Side-chain swaps in a minibinder against a DinB superfamily protein

The target is a DinB superfamily protein from Algoriphagus.

Target sequence: MEIKDINLLFQRDLDRLRKEVEAYQREEDLWIVVPGTSNSGGNLTMHLLGNLQAFIGSDMGKIPYQRDREREFGAKNIPRIELLDEIDLVKGIMDRSLNNLNSQELEKISPHGFFGYEMTQGYFLIHLYGHFNYHLGQINYHRRMINQG

Starting binder sequence: GEDEDESEEEAVKRRLRKELKALVRKVLKSDRYLGDIDEWTEDASEAELRKMVKYDARRLKKVEAKAAAQ

Backbone model:
Amino acid sequence: MEIKDINLLFQRDLDRLRKEVEAYQREEDLWIVVPGTSNSGGNLTMHLLGNLQAFIGSDMGKIPYQRDREREFGAKNIPRIELLDEIDLVKGIMDRSLNNLNSQELEKISPHGFFGYEMTQGYFLIHLYGHFNYHLGQINYHRRMINQG
Amino acid sequence: GEDEDESEEEAVKRRLRKELKALVRKVLKSDRYLGDIDEWTEDASEAELRKMVKYDARRLKKVEAKAAAQ
């Protein structure tokens, strides 16, 4: 895995996230929690942006970030334009962080051991990418279900 | 009956997750990632949680042993 490739994938998929947020028919629909699920599309968007800023921006890129996970999942009715602006900000943070990371750092052991086994930073980057797309898929379905209702 | 809504299996998982967070806090000397543990273990089986706890308990012992040997 090359750092330039995972950066291109994150940029592409942050653009997909941006398109999803824009595609909600009504701004308030971002904050609906569908019965049988735990999170709105707006909260999942905030969570993804906080996750990337914490684990990649701050931990790898050394760009200071104060994470507020309670706000990620508890906030309501954040204006859509603020979500879009934050996506654009995070794209820049990701690009700087990953472009300044050398390939030897991918082989270092990740400090995050809550997966039940030792992992490299490269493995952890792949995990974060999978996590991003997992929630992007949830956001896509959230939007599609709500727009049809 | 409020406890009747939580199965014995779910009670064990909740205890293991609490234990895992305590271990990670000690290993990393930080609360920064405790909420991520909740998310990443949301669908974990009891067996997976026990493996995670065992891994971090071992990691904590290594950190403590290094500190004592300095």

All structures and effects on binding described here are a computer model's best guesses, not measurements.

Suppose Tyr55Met were introduced into the starting binder, our first template. What would happen to its binding? It would be expected to weaken. Tyr55, in the binder's third helix, lies against the target's loop at Gly113, Gly116, Tyr117 and Glu118. Methionine reaches only Gly116 and Tyr117, perhaps because a slim, flexible chain covers this surface less well than a ring.

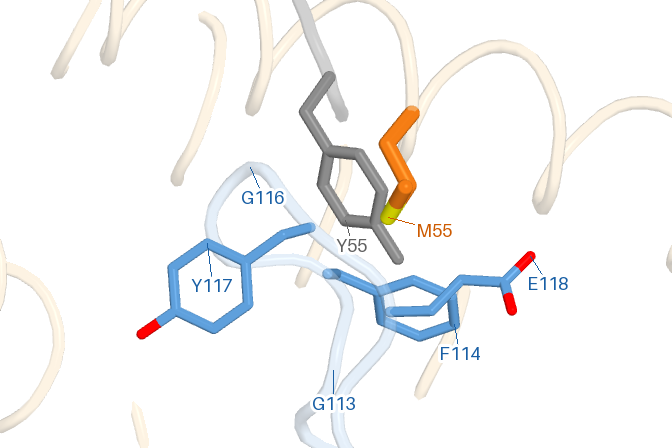
Tyr55Met beside target residues Gly113 to Glu118, with the old side chain in gray, the new one in orange and the target's residues in blue. Throughout, dashed lines are the polar contacts of just the one model drawn; the description keeps to bonds found in a majority of the models.

Is the Tyr33His variant worth synthesizing if my goal is tighter binding? Probably not; predicted binding looks unchanged in this trial. From a binder loop, Tyr33 touches the target's Phe55 and His112 and hydrogen bonds to its Asp59. Histidine, also a ring with a hydrogen bond donor, does all of this and adds contact with the target's Ala54.

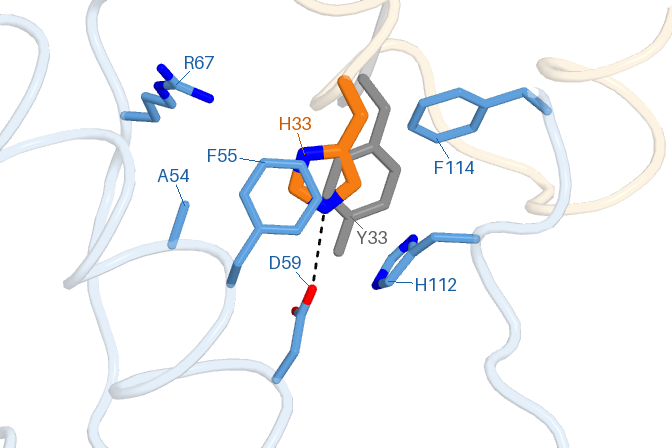
Tyr33His with target Ala54, Phe55, Asp59 and His112.

I'm planning to introduce Asp56Glu. What happens to binding? It is predicted to stay put. Asp56, in the binder's third helix, only grazes the target's Gly113 and Phe114, and the longer acid does no more.

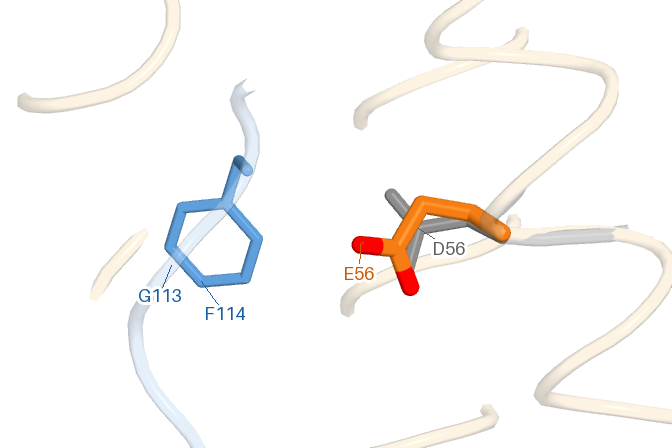
Asp56Glu with target Gly113 and Phe114.

Suppose the binder carried Asp36Glu. How would it fare? Its predicted binding would change little. Asp36, in the second helix, touches the target's Phe55 and forms salt bridges with its Arg67 and Arg69. Glutamate keeps the charge and these contacts. It also reaches the target's Phe114, while binder Trp40 loses touch with target Phe55.

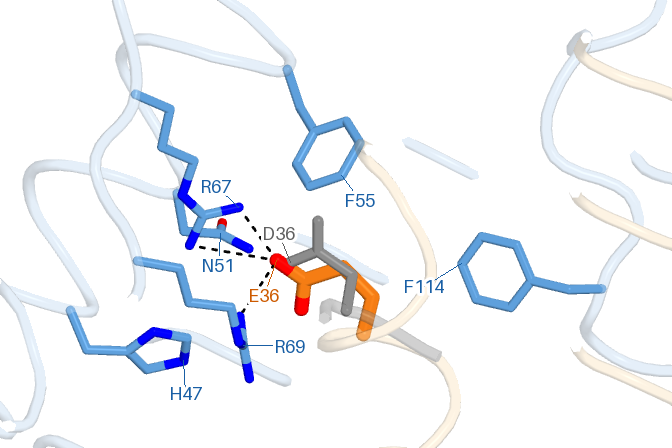
Asp36Glu with target Phe55, Arg67, Arg69 and Phe114.

Is Asp36Tyr/Glu39Tyr/Tyr55Ala worth making for tighter binding? No, it is predicted to bind far worse, and the model cannot place it reliably on the target. In the template, Glu39 of the second helix hydrogen bonds to the target's His47, His131 and His135 and pairs with its Arg69. Replacing both acids with bulky rings plausibly disrupts this polar network, but binder position 55 loses its ring too, so no single swap can be blamed.

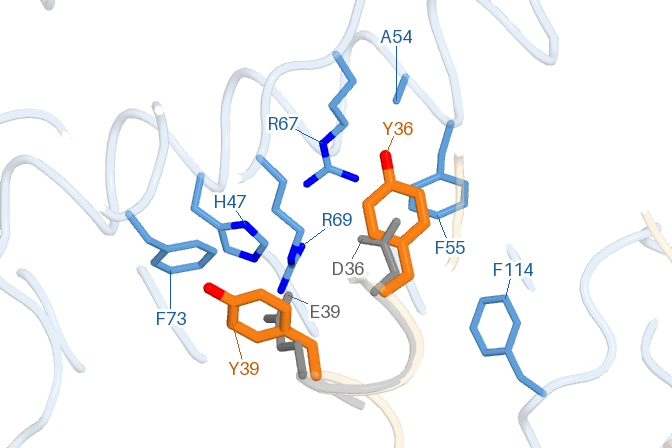
Asp36Tyr and Glu39Tyr laid onto the template's pose, with target His47, Phe55, Arg67 and Arg69.

I'm planning to introduce Tyr55Asn. What should I expect? Predicted binding decreases. The model finds no dependable binding arrangement, so the new contacts are unknown. A small polar amide is presumably a poor substitute for tyrosine's broad face against the target's Gly113 to Glu118 loop.

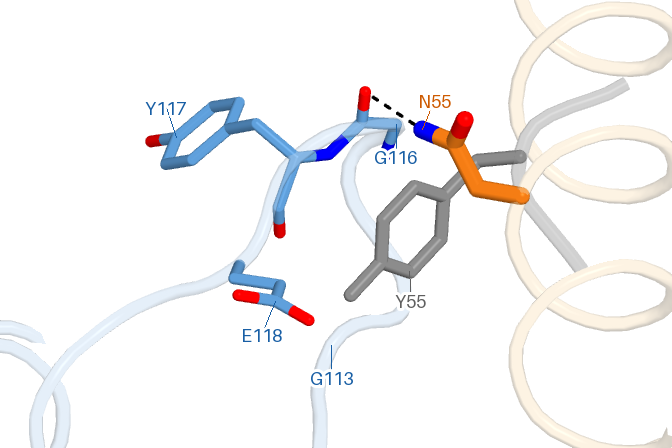
Tyr55Asn with target Gly113, Gly116, Tyr117 and Glu118.

Suppose Asp36Leu/Ile37Val/Met52Ala were introduced. What would happen to binding? As modelled, it would weaken. Leu36 touches the target's Phe55, Phe114 and Phe124 but cannot form the arginine salt bridges. Next door, Val37 keeps isoleucine's contact with target Phe114. In the third helix, Ala52 only skims the target's Phe115 and Gly116, where methionine rested. Lost charge pairing and lost bulk could both contribute.

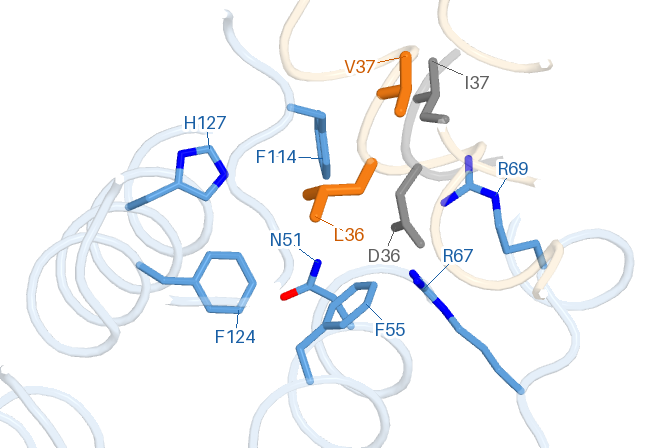
Asp36Leu and Ile37Val with target Phe55, Arg67, Arg69, Phe114 and Phe124.

Is Arg32Asn/Asp56Gln/Arg59Met worth synthesizing? Yes, it is predicted to bind more tightly, and it becomes the template. In the binder's loop, position 32 trades a salt bridge with target Asp59 for hydrogen bonds to the target's Gln66 and the backbone of its Tyr65 and Arg67. In the third helix, Gln56 hydrogen bonds to the backbone of target Gly113, while Met59 gives up arginine's bond to the backbone of target Pro111 and makes no lasting contact. Amides suit exposed backbone because they both donate and accept hydrogen bonds, but this trial cannot divide the credit.

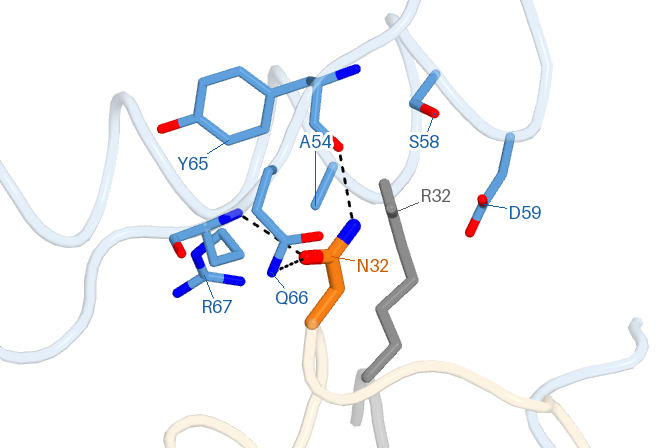
Arg32Asn with target Asp59, Tyr65, Gln66 and Arg67.

I'm planning to introduce Tyr33Phe into this template. What happens to binding? In the prediction, it stays put. Removing the hydroxyl ends the hydrogen bond to target Asp59. The ring stays against the target's Phe55 and His112, leaving Phe114 and meeting Ala54. This suggests that the ring matters more than the hydrogen bond.

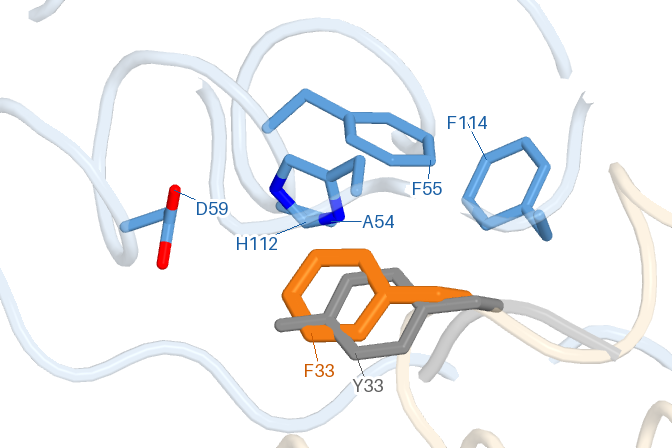
Tyr33Phe with target Ala54, Phe55, Asp59, His112 and Phe114.

Suppose Gly35Gln were introduced. How would binding respond? It would be expected to improve, and the swap joins the template. Gly35, in the second helix, has no side chain and hardly meets the target's Arg69. Glutamine stretches along the target's Arg67, Arg69 and Phe73 and hydrogen bonds to its Glu72. It appears to fill unused space, and may also steady the helix better than glycine.

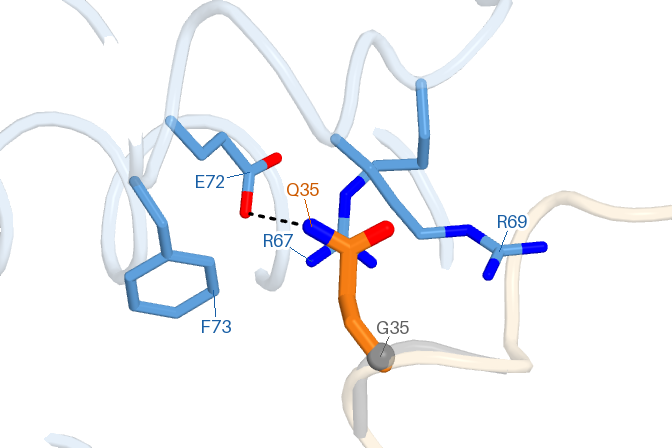
Gly35Gln with target Arg67, Arg69, Glu72 and Phe73.

Is Tyr33Val worth making if I want a tighter binder? No, its computed binding is far worse. Valine keeps only the contact with target Phe55, losing Asp59, His112 and Phe114, and the binder's neighbouring Asn32 loses its hydrogen bond to target Gln66. Since phenylalanine is tolerated without that Asp59 bond, the likely problem is that a short, branched side chain cannot fill a ring's space.

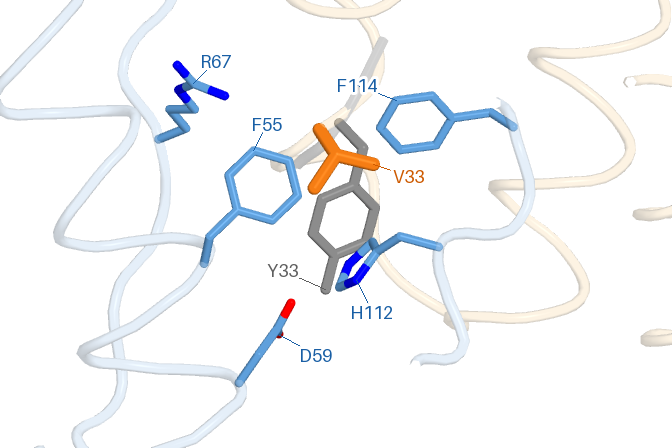
Tyr33Val with target Phe55, Asp59, His112 and Phe114.

I'm planning to introduce Leu28Ile/Leu34His/Tyr55Val. What happens to binding? It is expected to stay about the same. In the first helix, Ile28 keeps leucine's contact with target Pro111 and exchanges Phe114 for His112. In the second, His34 adds a hydrogen bond to the target's Arg69, which leucine only touches. Val55 loses the target's Glu118 but, unlike methionine, keeps Gly113 along with Gly116 and Tyr117. Valine may cover enough of that loop, or the other swaps may offset a loss.

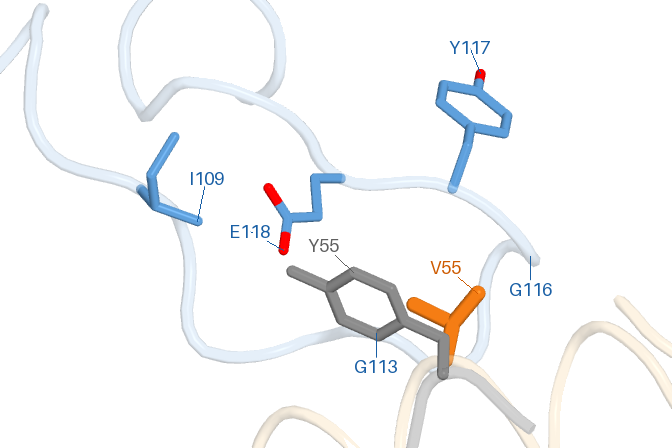
Tyr55Val with target Gly113, Gly116, Tyr117 and Glu118.

Suppose Tyr33His were introduced again, into the current template. What would happen? Predicted binding would improve, and this variant becomes the template. Histidine keeps the hydrogen bond to target Asp59 and the contacts with Phe55 and Phe114, but leaves His112. Binder Leu28 now touches that target histidine, while binder Asn32 and Met52 reach the target's Ala54 and Phe114, respectively. The same swap is neutral in the starting design, so the smaller ring may help only alongside the swaps adopted since.

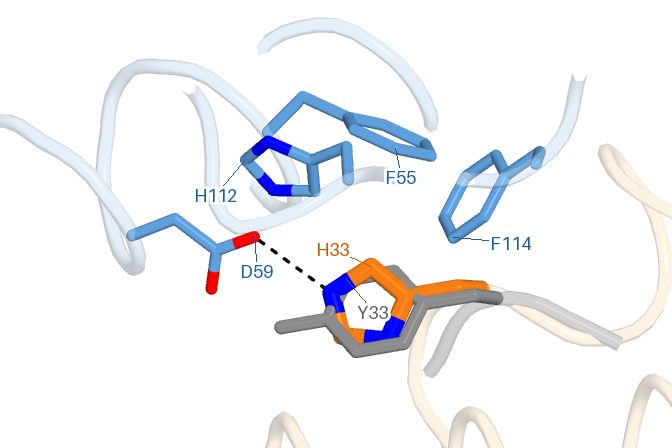
Tyr33His with target Phe55, Asp59, His112 and Phe114.

Is the Ile37Lys variant worth synthesizing? No, its predicted binding is far worse. Ile37, in the second helix, sits against the target's Phe114. Lysine still touches that ring, but probably brings a charge into a greasy cluster with nothing to pair with. Binder Val24 also loses target Phe114, and binder Trp40 loses target Leu128.

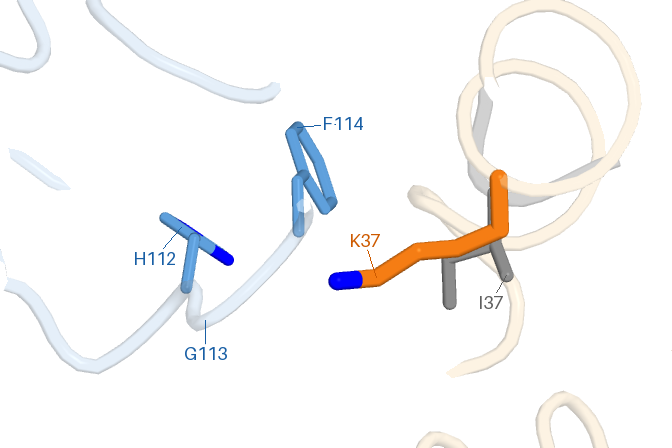
Ile37Lys with target His112, Gly113 and Phe114.

I'm planning to introduce Ile37Trp. What does that do to binding? The model expects a decrease, though a smaller one than with lysine. Tryptophan keeps the target's Phe114 and adds Gly113, but the binder's Val24, Trp40 and Gln56 lose contact with the target's Phe114, Phe115 and Gly113, respectively. The large ring probably crowds its neighbours, so being hydrophobic is not enough.

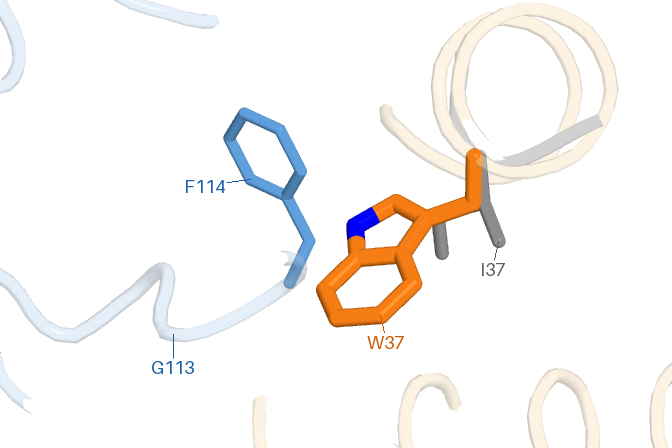
Ile37Trp with target Gly113 and Phe114.

Suppose Leu20Lys/Leu28Glu/Asp38Glu were introduced. What would become of binding? It would be expected to weaken. In the first helix, Lys20 hydrogen bonds to the backbone of target Phe114, a residue leucine only brushes. Glu28 hydrogen bonds to target His112 but gives up leucine's nonpolar contacts with Pro111, His112 and Phe114. In the second helix, Glu38 loses aspartate's salt bridge to target Arg69. The new hydrogen bonds apparently fail to repay these losses, though no swap is tested alone.

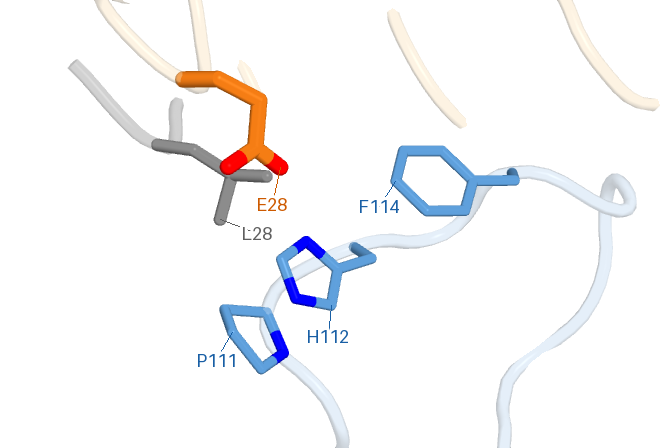
Leu28Glu with target Pro111, His112 and Phe114.

The best design overall carries Arg32Asn/Tyr33His/Gly35Gln/Asp56Gln/Arg59Met. It is predicted to bind far better than the starting design, and its interface is modelled with confidence.

Final binder sequence: GEDEDESEEEAVKRRLRKELKALVRKVLKSDNHLQDIDEWTEDASEAELRKMVKYQARMLKKVEAKAAAQ

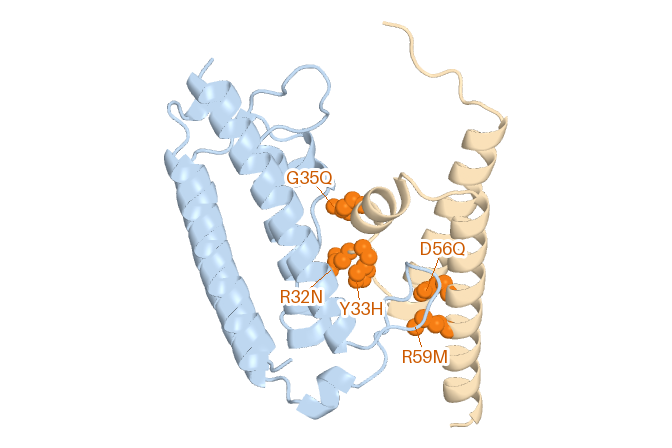
The final complex, with the target in pale blue, the binder in pale orange and side chains that differ from the start as orange spheres.

For this target, the predictions favor a snug hydrophobic cluster around its Phe114, made by the binder's Val24, Leu28, Ile37, Trp40 and Met52. Position 37 does best with a medium-sized nonpolar side chain. Trp40, never swapped, also spans the target's Phe55, Phe115, Phe124, His127, Leu128 and His131. Binder position 33 wants a ring against target Phe55, preferably histidine in the final setting, and tyrosine is the best-supported choice at binder position 55, along the target's Gly113 to Glu118 loop.

On the polar side, the predictions favor keeping the binder's acids: aspartate or glutamate at 36 near target Arg67, Asp38 near target Arg69, and Glu39 at the target's His47, His131 and His135, although losses at these positions appear only in combined swaps. Glutamine at binder position 35 helps by itself, reaching the target's Glu72 and Phe73. Asparagine at binder position 32, facing the target's Tyr65 to Arg67 backbone, is favored as part of a set with Gln56 and Met59. In the binder, the predictions argue against a charge or a bulky ring at 37, a small branched residue at 33, methionine or asparagine at 55 and, less certainly, charges on the first helix where it faces the target's Phe114.